Engineer: The target is a DUF2384 domain-containing protein from Parvibium lacunae, possibly just one domain of it: MRSSNLHQSMSDPIDMQEGTLMDAISILKNEYPGDEAWVNYLSVFADNLDAQDDKSQYLAVIPDKQLAAILAVKMGKNATIWFSSPCSALEKRTPKDVFENEPMGGRVLRTLLMRMPI

The starting design is a 63-residue minibinder: MKEMYKRDKKLFKAMLEDMKISEEEFEKEMKRFDELTKEIYLNEEDPYKGLWKQAKEKIKKLR

Co-folded model of the target and the binder:
Amino acid sequence: MRSSNLHQSMSDPIDMQEGTLMDAISILKNEYPGDEAWVNYLSVFADNLDAQDDKSQYLAVIPDKQLAAILAVKMGKNATIWFSSPCSALEKRTPKDVFENEPMGGRVLRTLLMRMPI
Amino acid sequence: MKEMYKRDKKLFKAMLEDMKISEEEFEKEMKRFDELTKEIYLNEEDPYKGLWKQAKEKIKKLR
Repeated sequence: MRSSNLHQSMSDPIDMQEGTLMDAISILKNEYPGDEAWVNYLSVFADNLDAQDDKSQYLAVIPDKQLAAILAVKMGKNATIWFSSPCSALEKRTPKDVFENEPMGGRVLRTLLMRMPI
Repeated sequence: MKEMYKRDKKLFKAMLEDMKISEEEFEKEMKRFDELTKEIYLNEEDPYKGLWKQAKEKIKKLR
């Protein structure tokens, strides 16, 4: 009767994998595939990046030109909200906090974005 | 590899749980993640190339 896979409760044995989300920032940082990979990733969005006309609103919140551009393409106006909101994939830190305060935090964000399907 | 697939699936799930979406939409997105990524991670020579190819195709669809 109740075989839902949407169990959001803590009763599932998923908690036995203690290191997966707890070390996400360190894992994403260490698995960054390099600046050449990032440049290739940006090239996937090249036409959309060039078509953006109001980049100043994103740069006011997202202080990196490449991140602001890619987030605007991927999320539209939600990009600044996401950047400022706690992110469960980043150990509940905001992307802004990670970018500004985590050593090499930009690599963490780049790796996260490159691994998520659109 | 299989370890990267499992970890990235958990990361994607965590990002979805931050969103206010229905149970139906959540299941649809988790299925979509598997359809887009599982074969790429299992074949694993360079999962980034496969993921970025699929991103490029989706962006053409969005115009």

Where is the site?

Analyst: It spans target helices bearing L21, E31, Y41, V44, F45 and R115, the loop around S88 and A89, and the C-terminal tail, M116 to I118. All structures and outcomes here are computed, with no experimental confirmation. The starting design, our first reference, has no reliable placement on the target.

Engineer: Is the interaction likely to be reinforced by R32->K, in the binder's second helix?

Analyst: No, likely undermined. The positive charge remains, but neither version docks convincingly, so contacts cannot explain the drop.

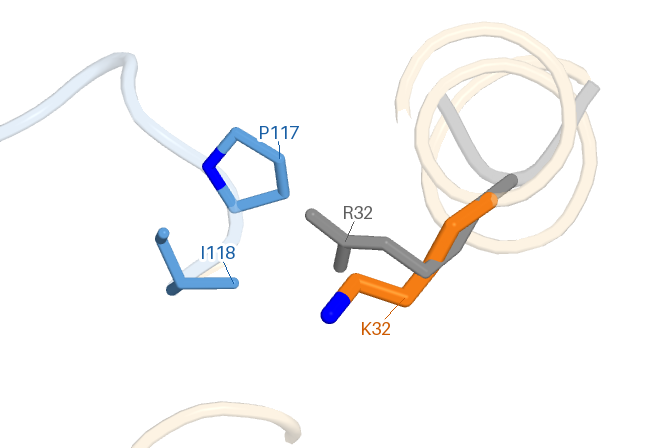
R32->K by target P117 and I118, with the old side chain gray, the new one orange and target residues blue. Dashes in these pictures mark polar contacts in a single prediction; only those that persist from model to model count as bonds in the text.

Engineer: Up, down or flat: how does A14->V, in the first helix, affect predicted binding?

Analyst: Down. Valine suits helices less well than alanine, which may matter, but the placement stays too uncertain to tell. The start remains the reference.

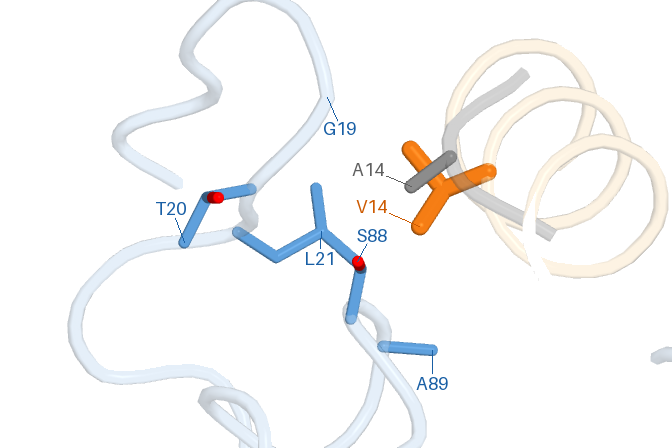
A14->V with target T20, L21, S88 and A89.

Engineer: Does I59->W, in the third helix, sacrifice binding strength?

Analyst: No, predicted strength is about preserved. The tryptophan settles against target F45, V73, K74 and I118 and hydrogen-bonds to the I118 backbone. That mostly hydrophobic patch suits an indole, yet brings no clear gain, so I59 stays.

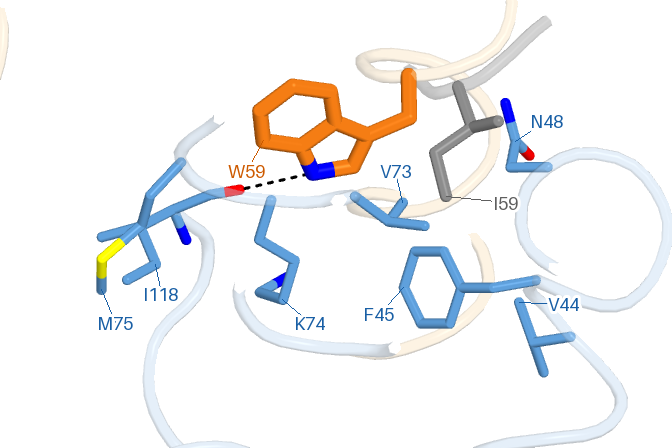
I59->W with target F45, V73, K74 and I118.

Engineer: Verdict on F26->H, in the second helix?

Analyst: Neutral in the prediction. The more polar ring finds no consistent partner on the target, and the mutation is not kept.

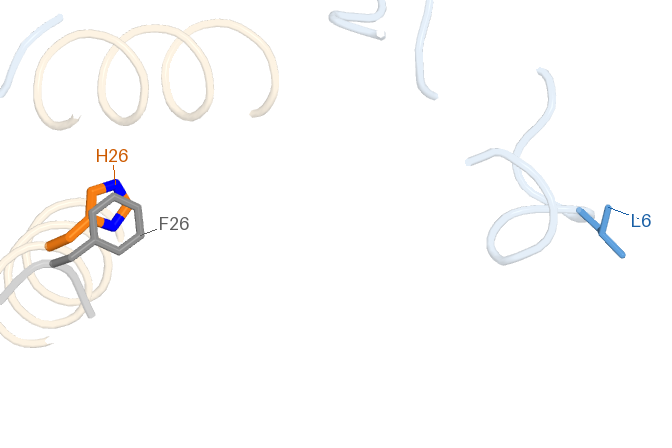
F26->H with target L6.

Engineer: Is W52->A, in the third helix, likely to reinforce the interaction?

Analyst: Yes, likely reinforced. The binder now has a defined placement, with A52 just grazing target N40, Y41 and V44. Perhaps the bulky tryptophan keeps these helices apart, while a methyl group lets them meet. This becomes the reference.

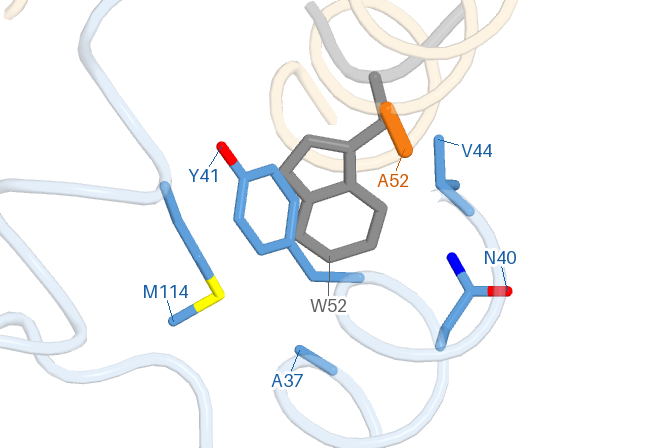
W52->A with target N40, Y41 and V44.

Engineer: Which way does predicted binding move with R63->I, at the binder's C-terminus?

Analyst: It stays flat. Arginine brushes target D47, and isoleucine brushes target N48. Neither engages much, which may be why the charge is dispensable. The reference stands.

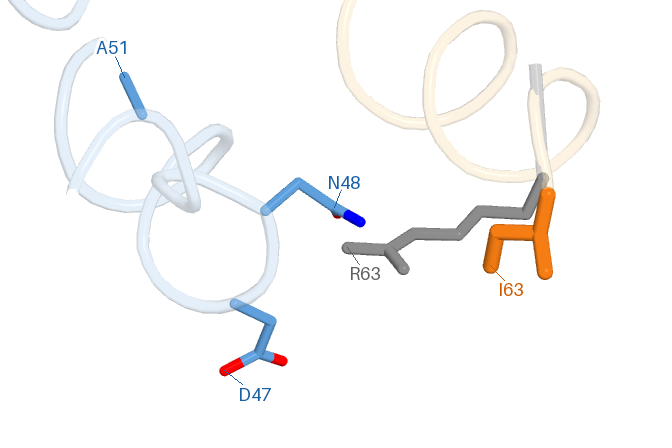
R63->I with target D47 and N48.

Engineer: Does A52->T + R63->Y cost binding strength?

Analyst: Yes, a great deal of predicted strength. The light contacts at both positions give way to an uncertain placement. A branched threonine could crowd the target helix, but its effect cannot be separated from the tyrosine's. Neither is kept.

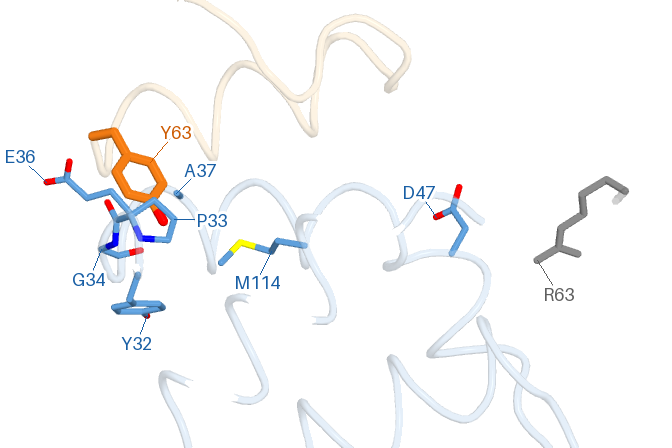
R63->Y, with the variant laid onto the earlier pose, and target residues including P33, A37, D47 and M114.

Engineer: What is the verdict on D8->S, in the first helix?

Analyst: Strongly beneficial, as modelled. Aspartate lies against target R115 and M116, forming a salt bridge with R115, whereas serine keeps only the packing on R115. Binder A52 now rests on target Y41, while binder L11 leaves target L21. A smaller, neutral residue may allow a fit worth more than the salt bridge. This is the new reference.

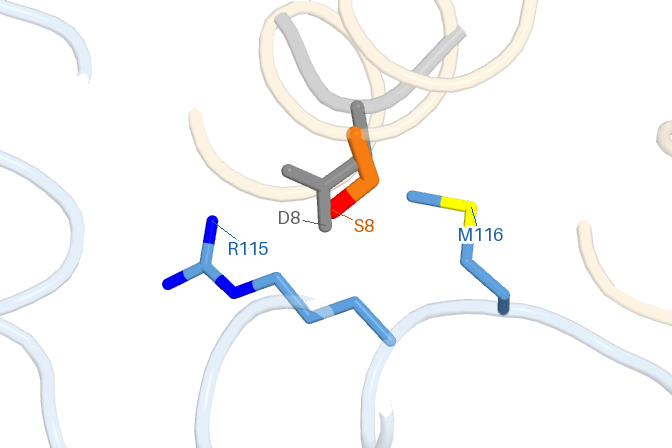
D8->S with target R115 and M116.

Engineer: Is T37->M + Y48->E, in the second and third helices, likely to strengthen the interaction?

Analyst: No, likely undermined severely. Binder T37 sits on target P117, a contact methionine loses. Binder Y48 lies against target P33, M114 and R115 and hydrogen-bonds to R115 and the E31 backbone, while glutamate retains only P33.

Binder Y41 also loses its hydrogen bond to the target R115 backbone, and new contacts from binder L51 and K58 to the target's tail do not compensate. Either mutation could be responsible, and both are dropped.

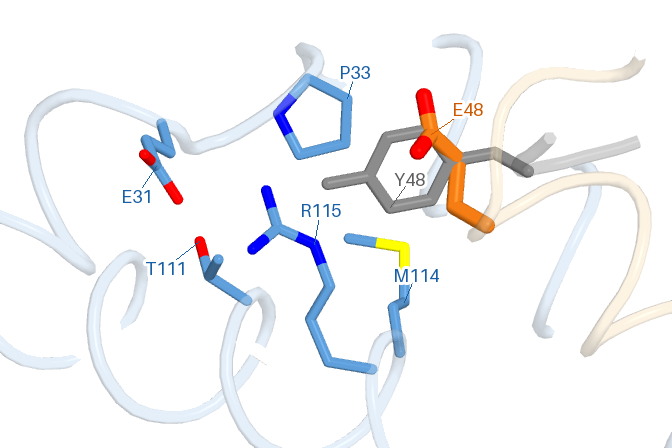
Y48->E with target E31, P33, M114 and R115.

Engineer: Up, down or flat for L36->I, in the second helix?

Analyst: Flat, by prediction. Both isomers rest on target P117, which seems to accept either hydrophobic shape. L36 stays.

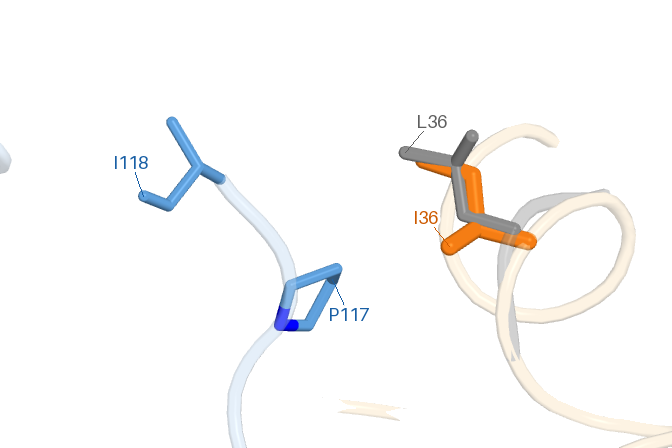
L36->I with target P117 and I118.

Engineer: Does A14->K give up any binding strength?

Analyst: No, it is expected to hold about level. Lysine lies against target S88 and A89 as alanine does, although binder M15 loses touch with A89. Its flexible chain may let the charge escape into solvent. The reference is unchanged.

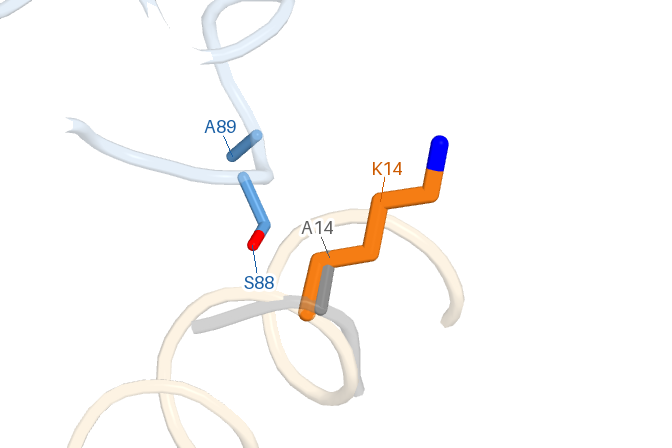
A14->K with target S88 and A89.

Engineer: Your verdict on F12->M + Y41->I, in the binder's first and second helices?

Analyst: Heavily detrimental in the model, and the binder sits differently. F12 covers target M116, while methionine reaches K74 and M75 as well. Isoleucine lacks the hydroxyl of binder Y41, and the hydrogen bond to the target R115 backbone goes, with no stable contact replacing it. The two rings may help set the orientation, but their shares are unresolved. Both stay.

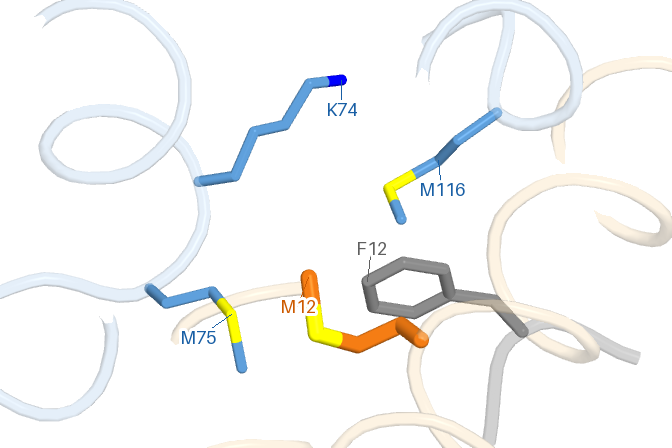
F12->M, with the old binder laid onto the new pose, and target K74, M75 and M116.

Engineer: Is the interaction likely to gain from Q54->Y, in the third helix?

Analyst: No, it is likely much weaker. Glutamine rests on target P117 and hydrogen-bonds to the I118 backbone. Tyrosine holds neither, and binder K58 comes away from I118 too. A rigid ring may fit poorly beside this tail, so it is not kept.

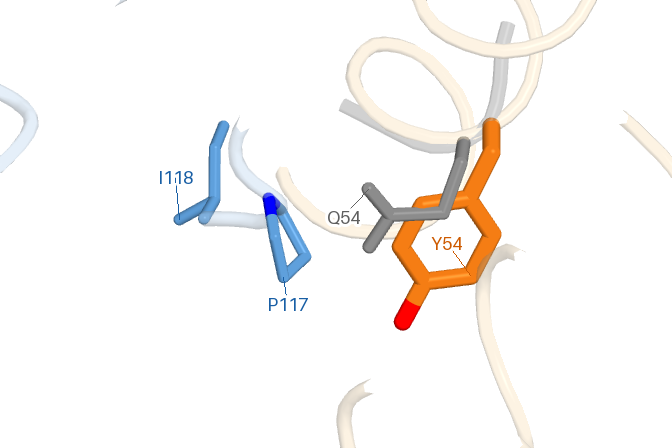
Q54->Y with target P117 and I118.

Engineer: Up, down or flat with Y48->G?

Analyst: Far down, in the prediction. Glycine loses the packing on target P33, M114 and R115 and both hydrogen bonds. Binder M15 and A52 also part from target A89 and Y41, respectively. This single mutation suggests the tyrosine is an anchor, though glycine may also loosen the helix. Y48 stays.

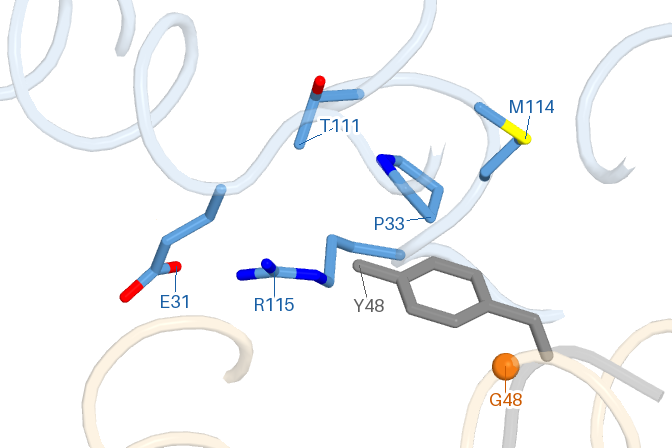
Y48->G with target E31, P33, M114 and R115.

Engineer: Does Q54->M + K58->Q, both in the third helix, sacrifice strength?

Analyst: No, predicted strength improves. Methionine keeps the contact with target P117 but gives up the hydrogen bond to the I118 backbone. Q58 now supplies one, while lying against I118 as lysine does. Binder Y48 loses its bond to the target E31 backbone, and binder A55 leaves I118.

A flexible hydrophobic chain on the proline and an amide at the backbone may divide the work better, but the credit belongs to the pair. This becomes the reference.

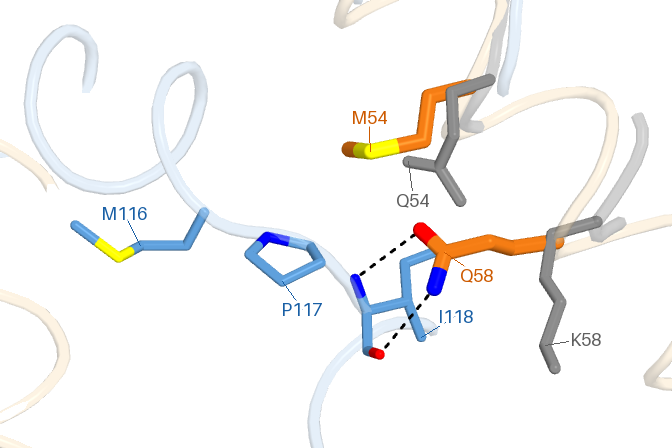
Q54->M + K58->Q with target M116, P117 and I118.

Engineer: And the verdict on S8->K?

Analyst: Strongly detrimental, as predicted. The binder shifts pose, and position 8 moves from target R115 to P117. A long, positive side chain probably suffers from crowding and repulsion beside the arginine. S8 stays.

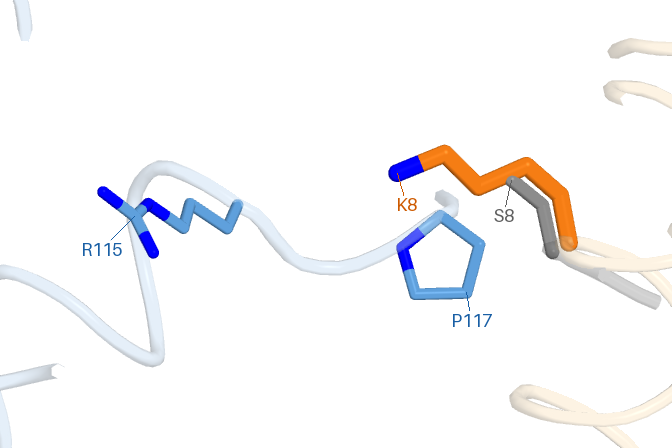
S8->K, with the old binder laid onto the new pose, and target R115 and P117.

Engineer: Which design is best overall?

Analyst: The one carrying D8->S + W52->A + Q54->M + K58->Q, with a confidently modelled interface and far better predicted binding than the start: MKEMYKRSKKLFKAMLEDMKISEEEFEKEMKRFDELTKEIYLNEEDPYKGLAKMAKEQIKKLR

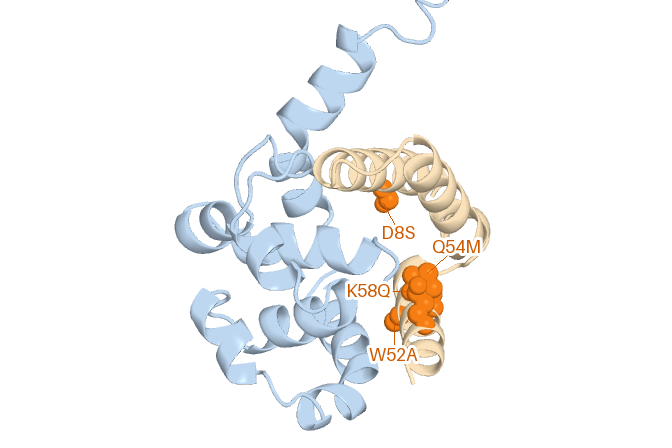
The final complex, with the target pale blue, the binder pale orange and side chains that differ from the start as orange spheres.

Engineer: What does this target want from a binder?

Analyst: The predictions favor a binder wrapped around target M114 to I118. That means tyrosine at binder 48 against target P33, M114 and R115, and a small, neutral residue at 8 beside R115. They favor alanine at 52 against target Y41, and methionine at 54 on P117 paired with glutamine at 58 for the I118 backbone. Binder F12, T37 and Y41 look worth keeping, though none is changed alone.

Hydrophobic binder residues fill out the modelled interface: L11 and M15 near target A89 and L112, F33 and L36 on P117, and I59 on V44, F45 and V73. At the edges, binder R7 pairs with target E31, and binder D18 with target S88.

The predictions disfavor bulk at 52, charge and especially lysine at 8, tyrosine at 54, and losing the ring at 48.